Designing a minibinder against the ferric uptake regulation protein

The target is the ferric uptake regulation protein from Campylobacterales, a member of a family of metal-sensing regulators of bacterial genes.

Target sequence: MKKDLTISYDDFMVKFKETMKSLGLNNSIQREYVLKILFNSETHLSADALLKEVKKEYSVTMGIATVYRILNLLEELHIVKGILINGNESKVYELDLVSHHDHMVCTKCNKIVEFYDEELERLQENVARENGFTLQSHNMLLYGICKECQ

Starting binder sequence: RRRRRFRRRKRRQMRAAILQRIKRLKKLLKGRNPEAIELLEDIEEMVKAGRASDEDLIAILWFLGELLQQVEQQ

Predicted structure:
């Protein structure tokens, strides 16, 4: 069980990449660029803003359709989370770094507040079970008016 | 600066997400794939030790997402 802490970082990364490949897992440089921009962003980004930042940072030819395909895949993999704003007219994205996290959106200023409530989580599971579903995931968005906008 | 504090917080959050996914994967893979479990433990140690770059954390998160989806579909 004890690990050898003397293995070099470079040797570890070679083993990591070989294992990824042997498991049939591929990486795309375009997906890495998208994830890196999202990691470094202080704010949630729209697909258009994300494309602009990727082009600026990496000097690549990439279309908006490719960005949407990548974002859709990353959402499917639960690596990225999309949040609807401006009355569902716009969508912004962030890395999905916190499990079981729901969002409130201020309809006046578009401020996004993240929250977690264990009882609410249990109720969601109960509702799914009562309707014959095995709950795999959820995305609750509450729309209201924040304290500052009242 | 403010960007340096923001990146440190973001990096901390990403490390936590990675460790949580590793914990889940180890449960799902128990008794099924010892080579994968060994790799997950090596990743866990590297991340806890703070030796992972931003690029490594991103690649690891991608890898864990793909692996988790494959394992959960079986």
């Amino acid at each position: 069980m004890k690990k050898d802490l003397t293995i070099s970082y470079d040797d570890f990364m070679v083993k990591f990449k070989e294992t990824m490949k042997s498991l049939g897992l591929n990486n795309s440089i375009q997906r890495e660029y998208v994830l890196k921009i999202l990691f470094n962003s202080e704010t949630h980004l729209s697909a258009d803003a994300l494309l602009k930042e990727v082009k600026k940072e990496y000097s690549v030819t990439m279309g908006i359709a490719t960005v949407y395909r990548i974002l859709n895949l990353l959402e499917e993999l639960h690596i990225v989370k999309g949040i609807l704003i401006n009355g569902n007219e716009s969508k912004v994205y962030e890395l999905d770094l916190v499990s079981h996290h729901d969002h409130m959106v201020c309809t006046k200023c578009n401020k996004i507040v993240e929250f977690y409530d264990e009882e609410l989580e249990r109720l969601q599971e109960n509702v799914a079970r009562e309707n014959g579903f095995t709950l795999q995931s959820h995305n609750m968005l509450l729309y209201g008016i924040c304290k500052e906008c009242q | 600066r403010r960007r340096r504090r923001f990146r440190r917080r973001k990096r901390r959050q990403m490390r936590a997400a990675i460790l949580q996914r590793i914990k889940r994967l180890k449960k799902l893979l128990k008794g099924r794939n010892p080579e994968a479990i060994e790799l997950l433990e090596d990743i866990e140690e590297m991340v806890k030790a703070g030796r992972a770059s931003d690029e490594d954390l991103i690649a690891i998160l991608w890898f864990l997402g793909e692996l988790l989806q494959q394992v959960e579909q079986q």

The starting design is a 74-residue minibinder with three helices and an arginine-rich beginning. How it sits is uncertain, since the model cannot place it reliably on the target. All structures and effects on binding described here are computer predictions, with no laboratory measurement behind them. Each trial makes one or more replacements in the reference, the best design up to that point.

Trial 1. With L to I at position 39, in the binder's second helix, the design underperforms in silico. Neither version settles into a dependable position on the target, so no contacts explain the difference. The starting design remains the reference.

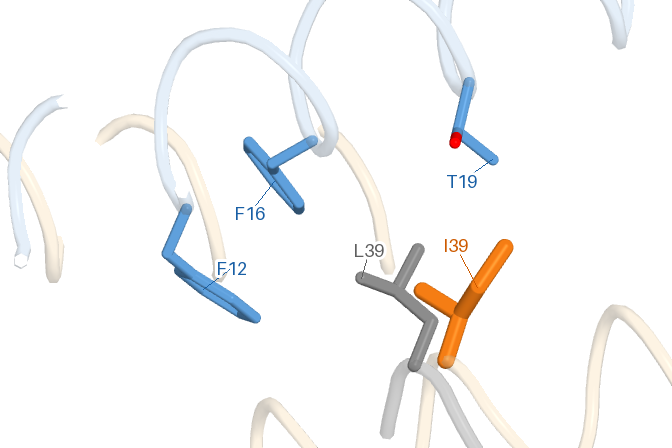
L to I at position 39 near target F12, F16 and T19, with the old side chain gray, the new one orange and target residues blue. The close-ups each come from a single predicted structure, whose polar contacts are dashed; the discussion ignores those that don't recur across predictions.

Trial 2. R to H at position 3, in the first helix, and D to I at position 56, in the third, together come out behind in the prediction. The placement stays uncertain, and the cost cannot be assigned to either replacement. Both are dropped.

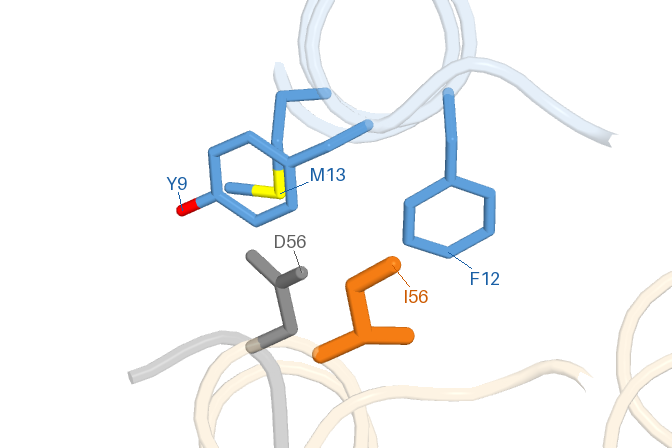
D to I at position 56, with target Y9, F12 and M13.

Trial 3. After I to L at position 58, in the third helix, the modelled interaction gets stronger. The binder now has a credible placement, with its L58 against L35, K36 and F39 on a target helix. Leucine branches farther from the backbone than isoleucine and is more comfortable in a helix, either of which may help it fit this largely nonpolar patch. This design becomes the reference.

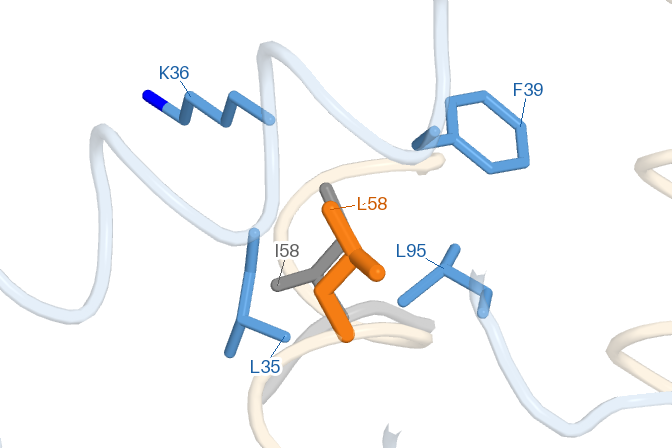
I to L at position 58, with target L35, K36, F39 and L95.

Trial 4. Combining R to I at position 11 with R to Q at position 21, both in the first helix, makes the design far less likely to bind, by the model. In the reference, binder R11 only grazes target F39, while R21 hydrogen bonds to the backbone of target H78 and D96. The variant has no reliable placement. Losing arginine's long reach to those loops is a plausible cause, though the two replacements are not separated. Neither is kept.

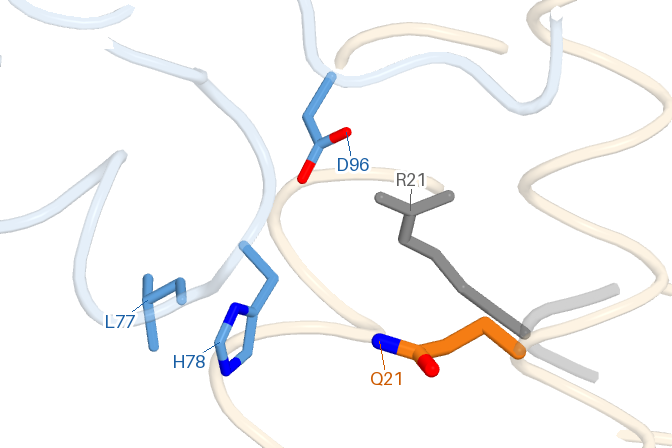
R to Q at position 21, with target L77, H78 and D96.

Trial 5. F to M at position 6, early in the first helix, weakens the modelled interaction. The phenylalanine lies against target loop residues S41 and E42, whereas methionine reaches only E42, which binder R3 now also touches. A broad, rigid ring seems to cover this loop better than a flexible chain, and F6 stays.

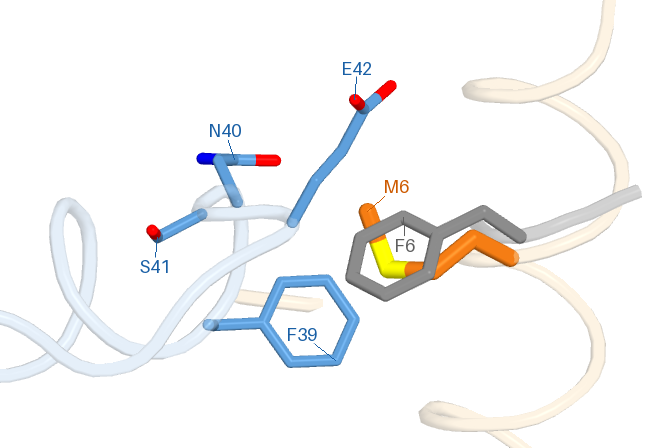
F to M at position 6, with target F39, N40, S41 and E42.

Trial 6. For L to K at position 58, the prediction puts the design far behind. The leucine's fit against target L35, K36 and F39 gives way to an uncertain placement of the whole binder. Lysine would bring a charge onto a nonpolar patch, beside the target's own positive K36, which probably explains the loss. L58 is retained.

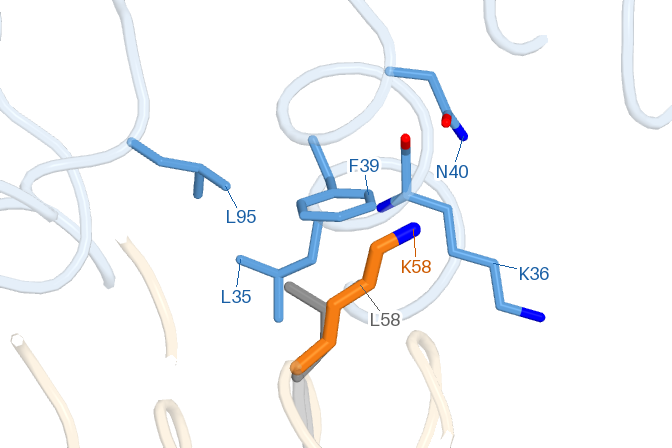
L to K at position 58, with the variant laid onto the earlier design's pose beside target L35, K36, F39, N40 and L95.

Trial 7. A design carrying R to Q at position 11 and M to Q at position 14 underperforms badly in silico. Binder M14 had rested against target F39 and L97, with R11 just brushing F39, and the model can no longer settle on a placement. A polar amide is probably a poor partner for these greasy residues. However, R11 is also replaced in trial 4, so a role for it cannot be excluded. The reference stands.

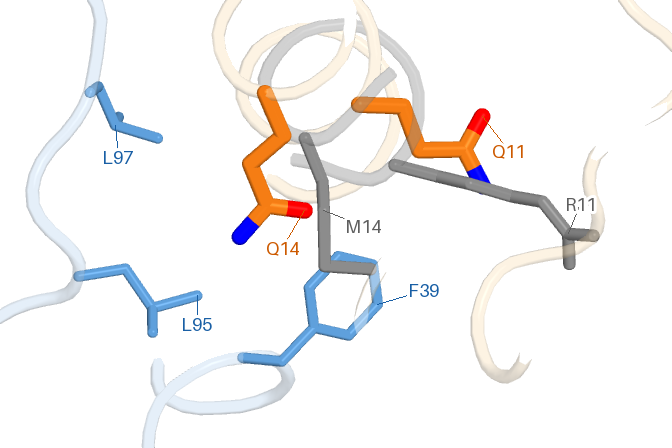
M to Q at position 14 and R to Q at position 11, with target F39, L95 and L97.

Trial 8. Q to L at position 13, in the first helix, leaves the modelled interaction about as strong as before. Glutamine touches target L97 and V98, and leucine touches only L97. Extra hydrophobicity brings no evident benefit here, so Q13 stays.

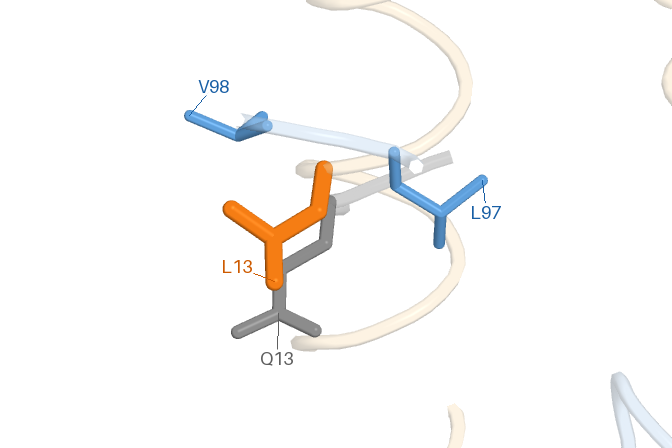
Q to L at position 13, with target L97 and V98.

Trial 9. With F to K at position 6, the design is less likely to bind, by the model. Lysine finds no lasting partner, giving up the ring's contacts with target S41 and E42. Binder R3 forms a salt bridge with E42, and A17 takes over from Q13 in touching target V98, but these shifts do not compensate. As in trial 5, the ring appears preferable to a flexible chain, and it is kept.

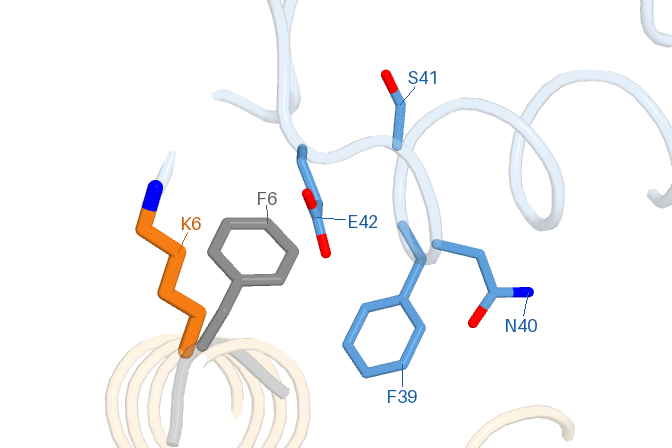
F to K at position 6, with target F39, N40, S41 and E42.

Trial 10. K to R at position 10, in the first helix, outperforms the reference in silico. Both side chains hydrogen bond to the backbone of target L38, F39 and S41 and lie against F39 and L97. Arginine's flat guanidinium group may meet the backbone oxygens at this helix end with better geometry, though the unchanged partners do not establish that. Elsewhere, binder L39 reaches target F12, binder D56 forms a salt bridge with target K17, and binder F63 leaves target L23. R10 is carried forward.

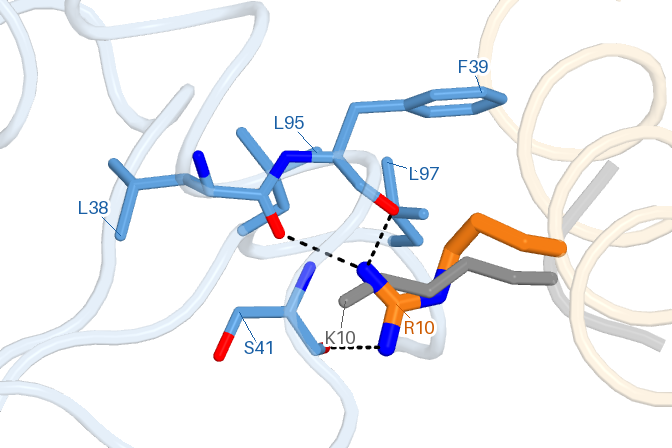
K to R at position 10, with target L38, F39, S41, L95 and L97.

Trial 11. E to V at position 66, in the third helix, comes out ahead in the prediction. Glutamate sits against target L25 and L77, while valine touches only L25 in this structure. The gain therefore seems to come from removing a charge from between two leucines, rather than from added contact. V66 joins the reference.

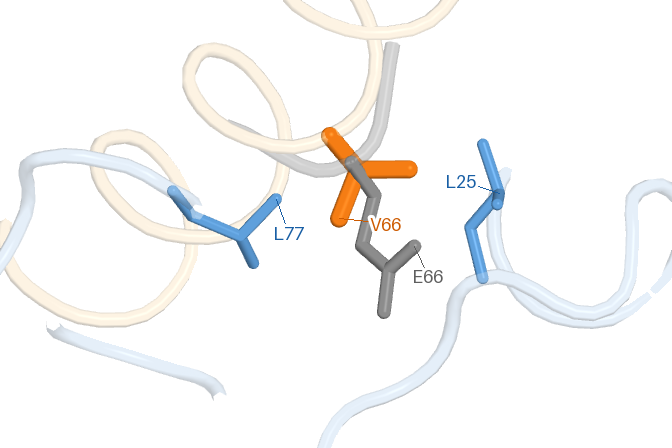
E to V at position 66, with target L25 and L77.

Trial 12. When L to F at position 58 is paired with L to A at position 61, both in the third helix, the modelled interaction gets weaker. Phenylalanine keeps the leucine's partners, target L35, K36 and F39, but alanine scarcely reaches target I79, which L61 had rested against. Binder R11 and A16 gain contact with target F39 and V98 respectively, and binder Q20 loses its hydrogen bond to target S99. A gap at 61 or crowding at 58 could be responsible, and both leucines stay.

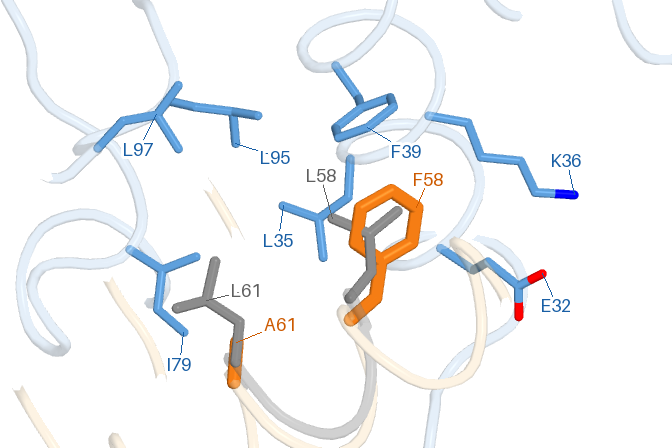
L to F at position 58 and L to A at position 61, with target E32, L35, K36, F39, I79, L95 and L97.

Trial 13. M to L at position 14 and A to M at position 59 make the design more likely to bind, by the model. Binder L14 keeps the contacts with target F39 and L97. In the third helix, A59 hardly reached target M20, whereas methionine extends across target F16, K17 and M20. The backbone of binder S53 also gains a hydrogen bond to target Y9. Filling the space at 59 is an appealing explanation, but neither replacement is tested alone. Both are carried forward.

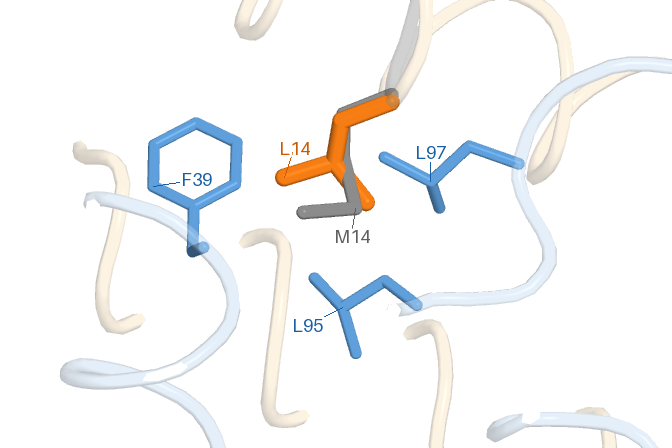
M to L at position 14, with target F39, L95 and L97.

Trial 14. Q to E at position 13 performs about level with the reference in silico. The similarly shaped glutamate keeps the contacts with target L97 and V98. Together with trial 8, this suggests a partly exposed position that tolerates varied chemistry. Q13 remains.

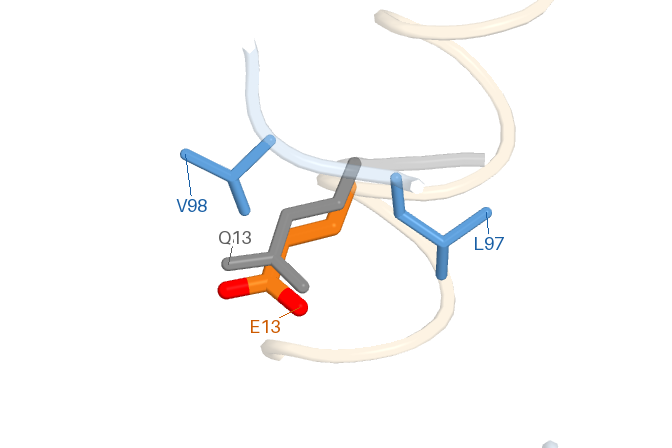
Q to E at position 13, with target L97 and V98.

Trial 15. With Q to R at position 20, in the first helix, and Q to H at position 69, in the third, the prediction is essentially a tie. Arginine trades a hydrogen bond to target S99 for one to the backbone of target L97, while still touching S99. Histidine rests against target E76 and L77 but loses the glutamine's hydrogen bond to E76. Neither replacement is adopted.

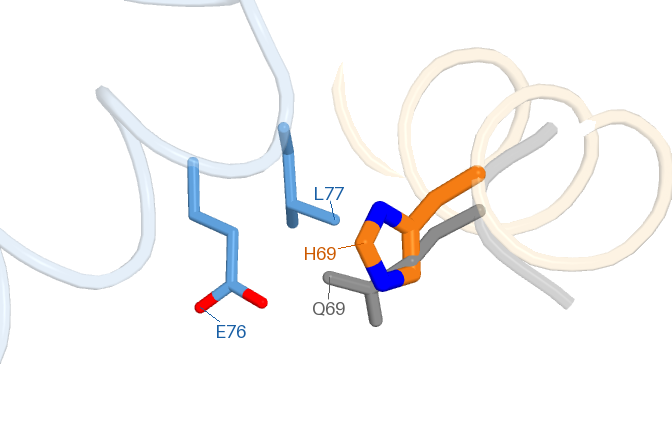
Q to H at position 69, with target E76 and L77.

Trial 16. K to R at position 48, in the second helix, together with Q to H at position 69, has little effect on the modelled interaction. Neither side chain at 48 engages the target consistently. Binder H69 again lies against target E76 and L77 without the hydrogen bond, and binder V66 loses a contact with L77 that it makes in the current reference. The bond to E76 thus appears dispensable, and the reference is unchanged.

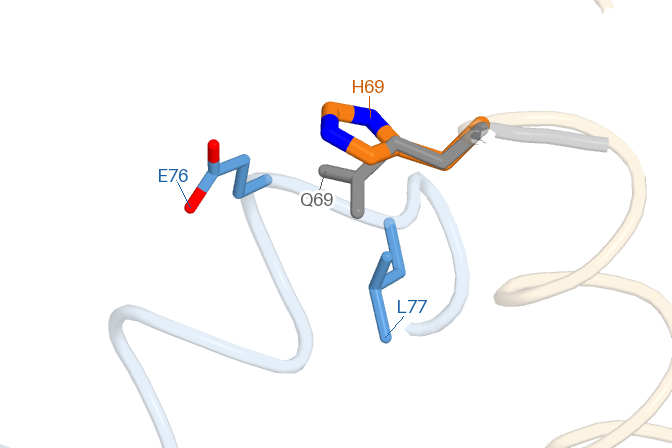
Q to H at position 69, with target E76 and L77.

Trial 17. R to F at position 10 plus L to A at position 14 leaves the modelled interaction much weaker. The binder loses its reliable placement. Phenylalanine's ring cannot supply the arginine's hydrogen bonds to the backbone of target L38, F39 and S41, and alanine is probably too short to cover target F39 and L97. Either loss could be decisive, and both replacements are discarded.

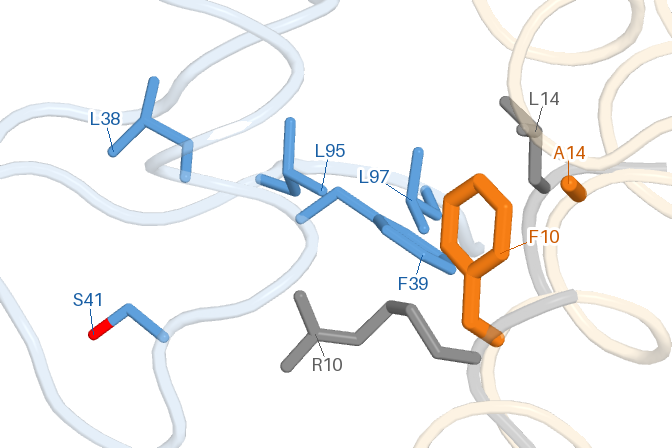
R to F at position 10 and L to A at position 14, with target L38, F39, S41, L95 and L97.

Trial 18. W to F at position 62, in the third helix, comes out roughly even in the prediction. Tryptophan touches target M20, L25, R31 and I79. Phenylalanine keeps R31 and I79 but exchanges the others for L73, L74 and L77, while binder R7 gains a hydrogen bond to target N40. This broad, mostly nonpolar region seems to accept either ring, and W62 stays.

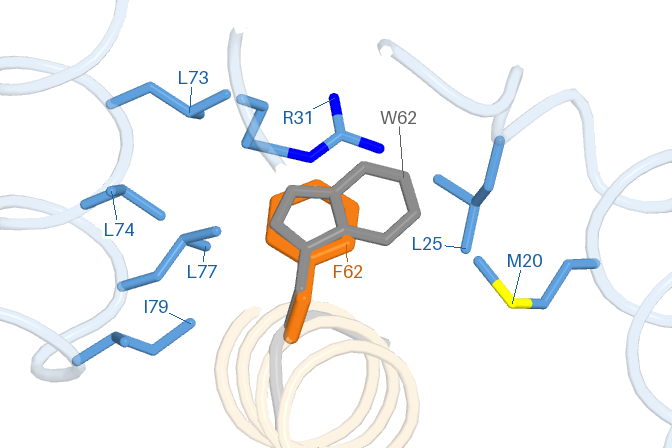
W to F at position 62, with target M20, L25, R31, L73, L74, L77 and I79.

The best design overall is the one from trial 13. It carries K to R at position 10, M to L at position 14, I to L at position 58, A to M at position 59 and E to V at position 66. It far outperforms the start in silico, and the model is confident about its interface.

Final binder sequence: RRRRRFRRRRRRQLRAAILQRIKRLKKLLKGRNPEAIELLEDIEEMVKAGRASDEDLLMILWFLGVLLQQVEQQ

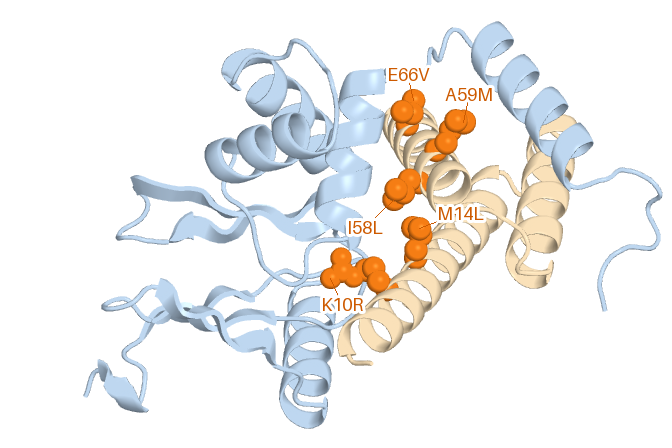
The whole final complex, with the target pale blue, the binder pale orange and the side chains that differ from the start as orange spheres.

For this target, the predictions favor a nonpolar third helix flanked by polar anchors on the first. The third helix does best with leucine at 58 against target L35, K36 and F39, an aromatic ring at 62, and uncharged valine at 66 beside target L25 and L77. Methionine at 59 and leucine at 61 extend this surface, though the evidence for them comes from paired replacements. Binder I43, M46, I60 and F63 cover the target helix bearing Y9, F12 and F16, but their importance is untested.

On the first helix, the predictions favor phenylalanine at 6 over the target's S41 and E42, and arginine at 10 bonding to the backbone of target L38, F39 and S41. Paired trials also point to a sizeable nonpolar residue at 14 against target F39 and L97, and to arginine at 21 reaching the backbone of target H78 and D96. Positions 13, 20, 48 and 69 appear to tolerate the alternatives tried. The model argues against lysine at 58, glutamate at 66 and flexible chains at 6, and more tentatively against alanine at 14 or 61, glutamine at 14, and giving up the arginines at 10, 11 and 21.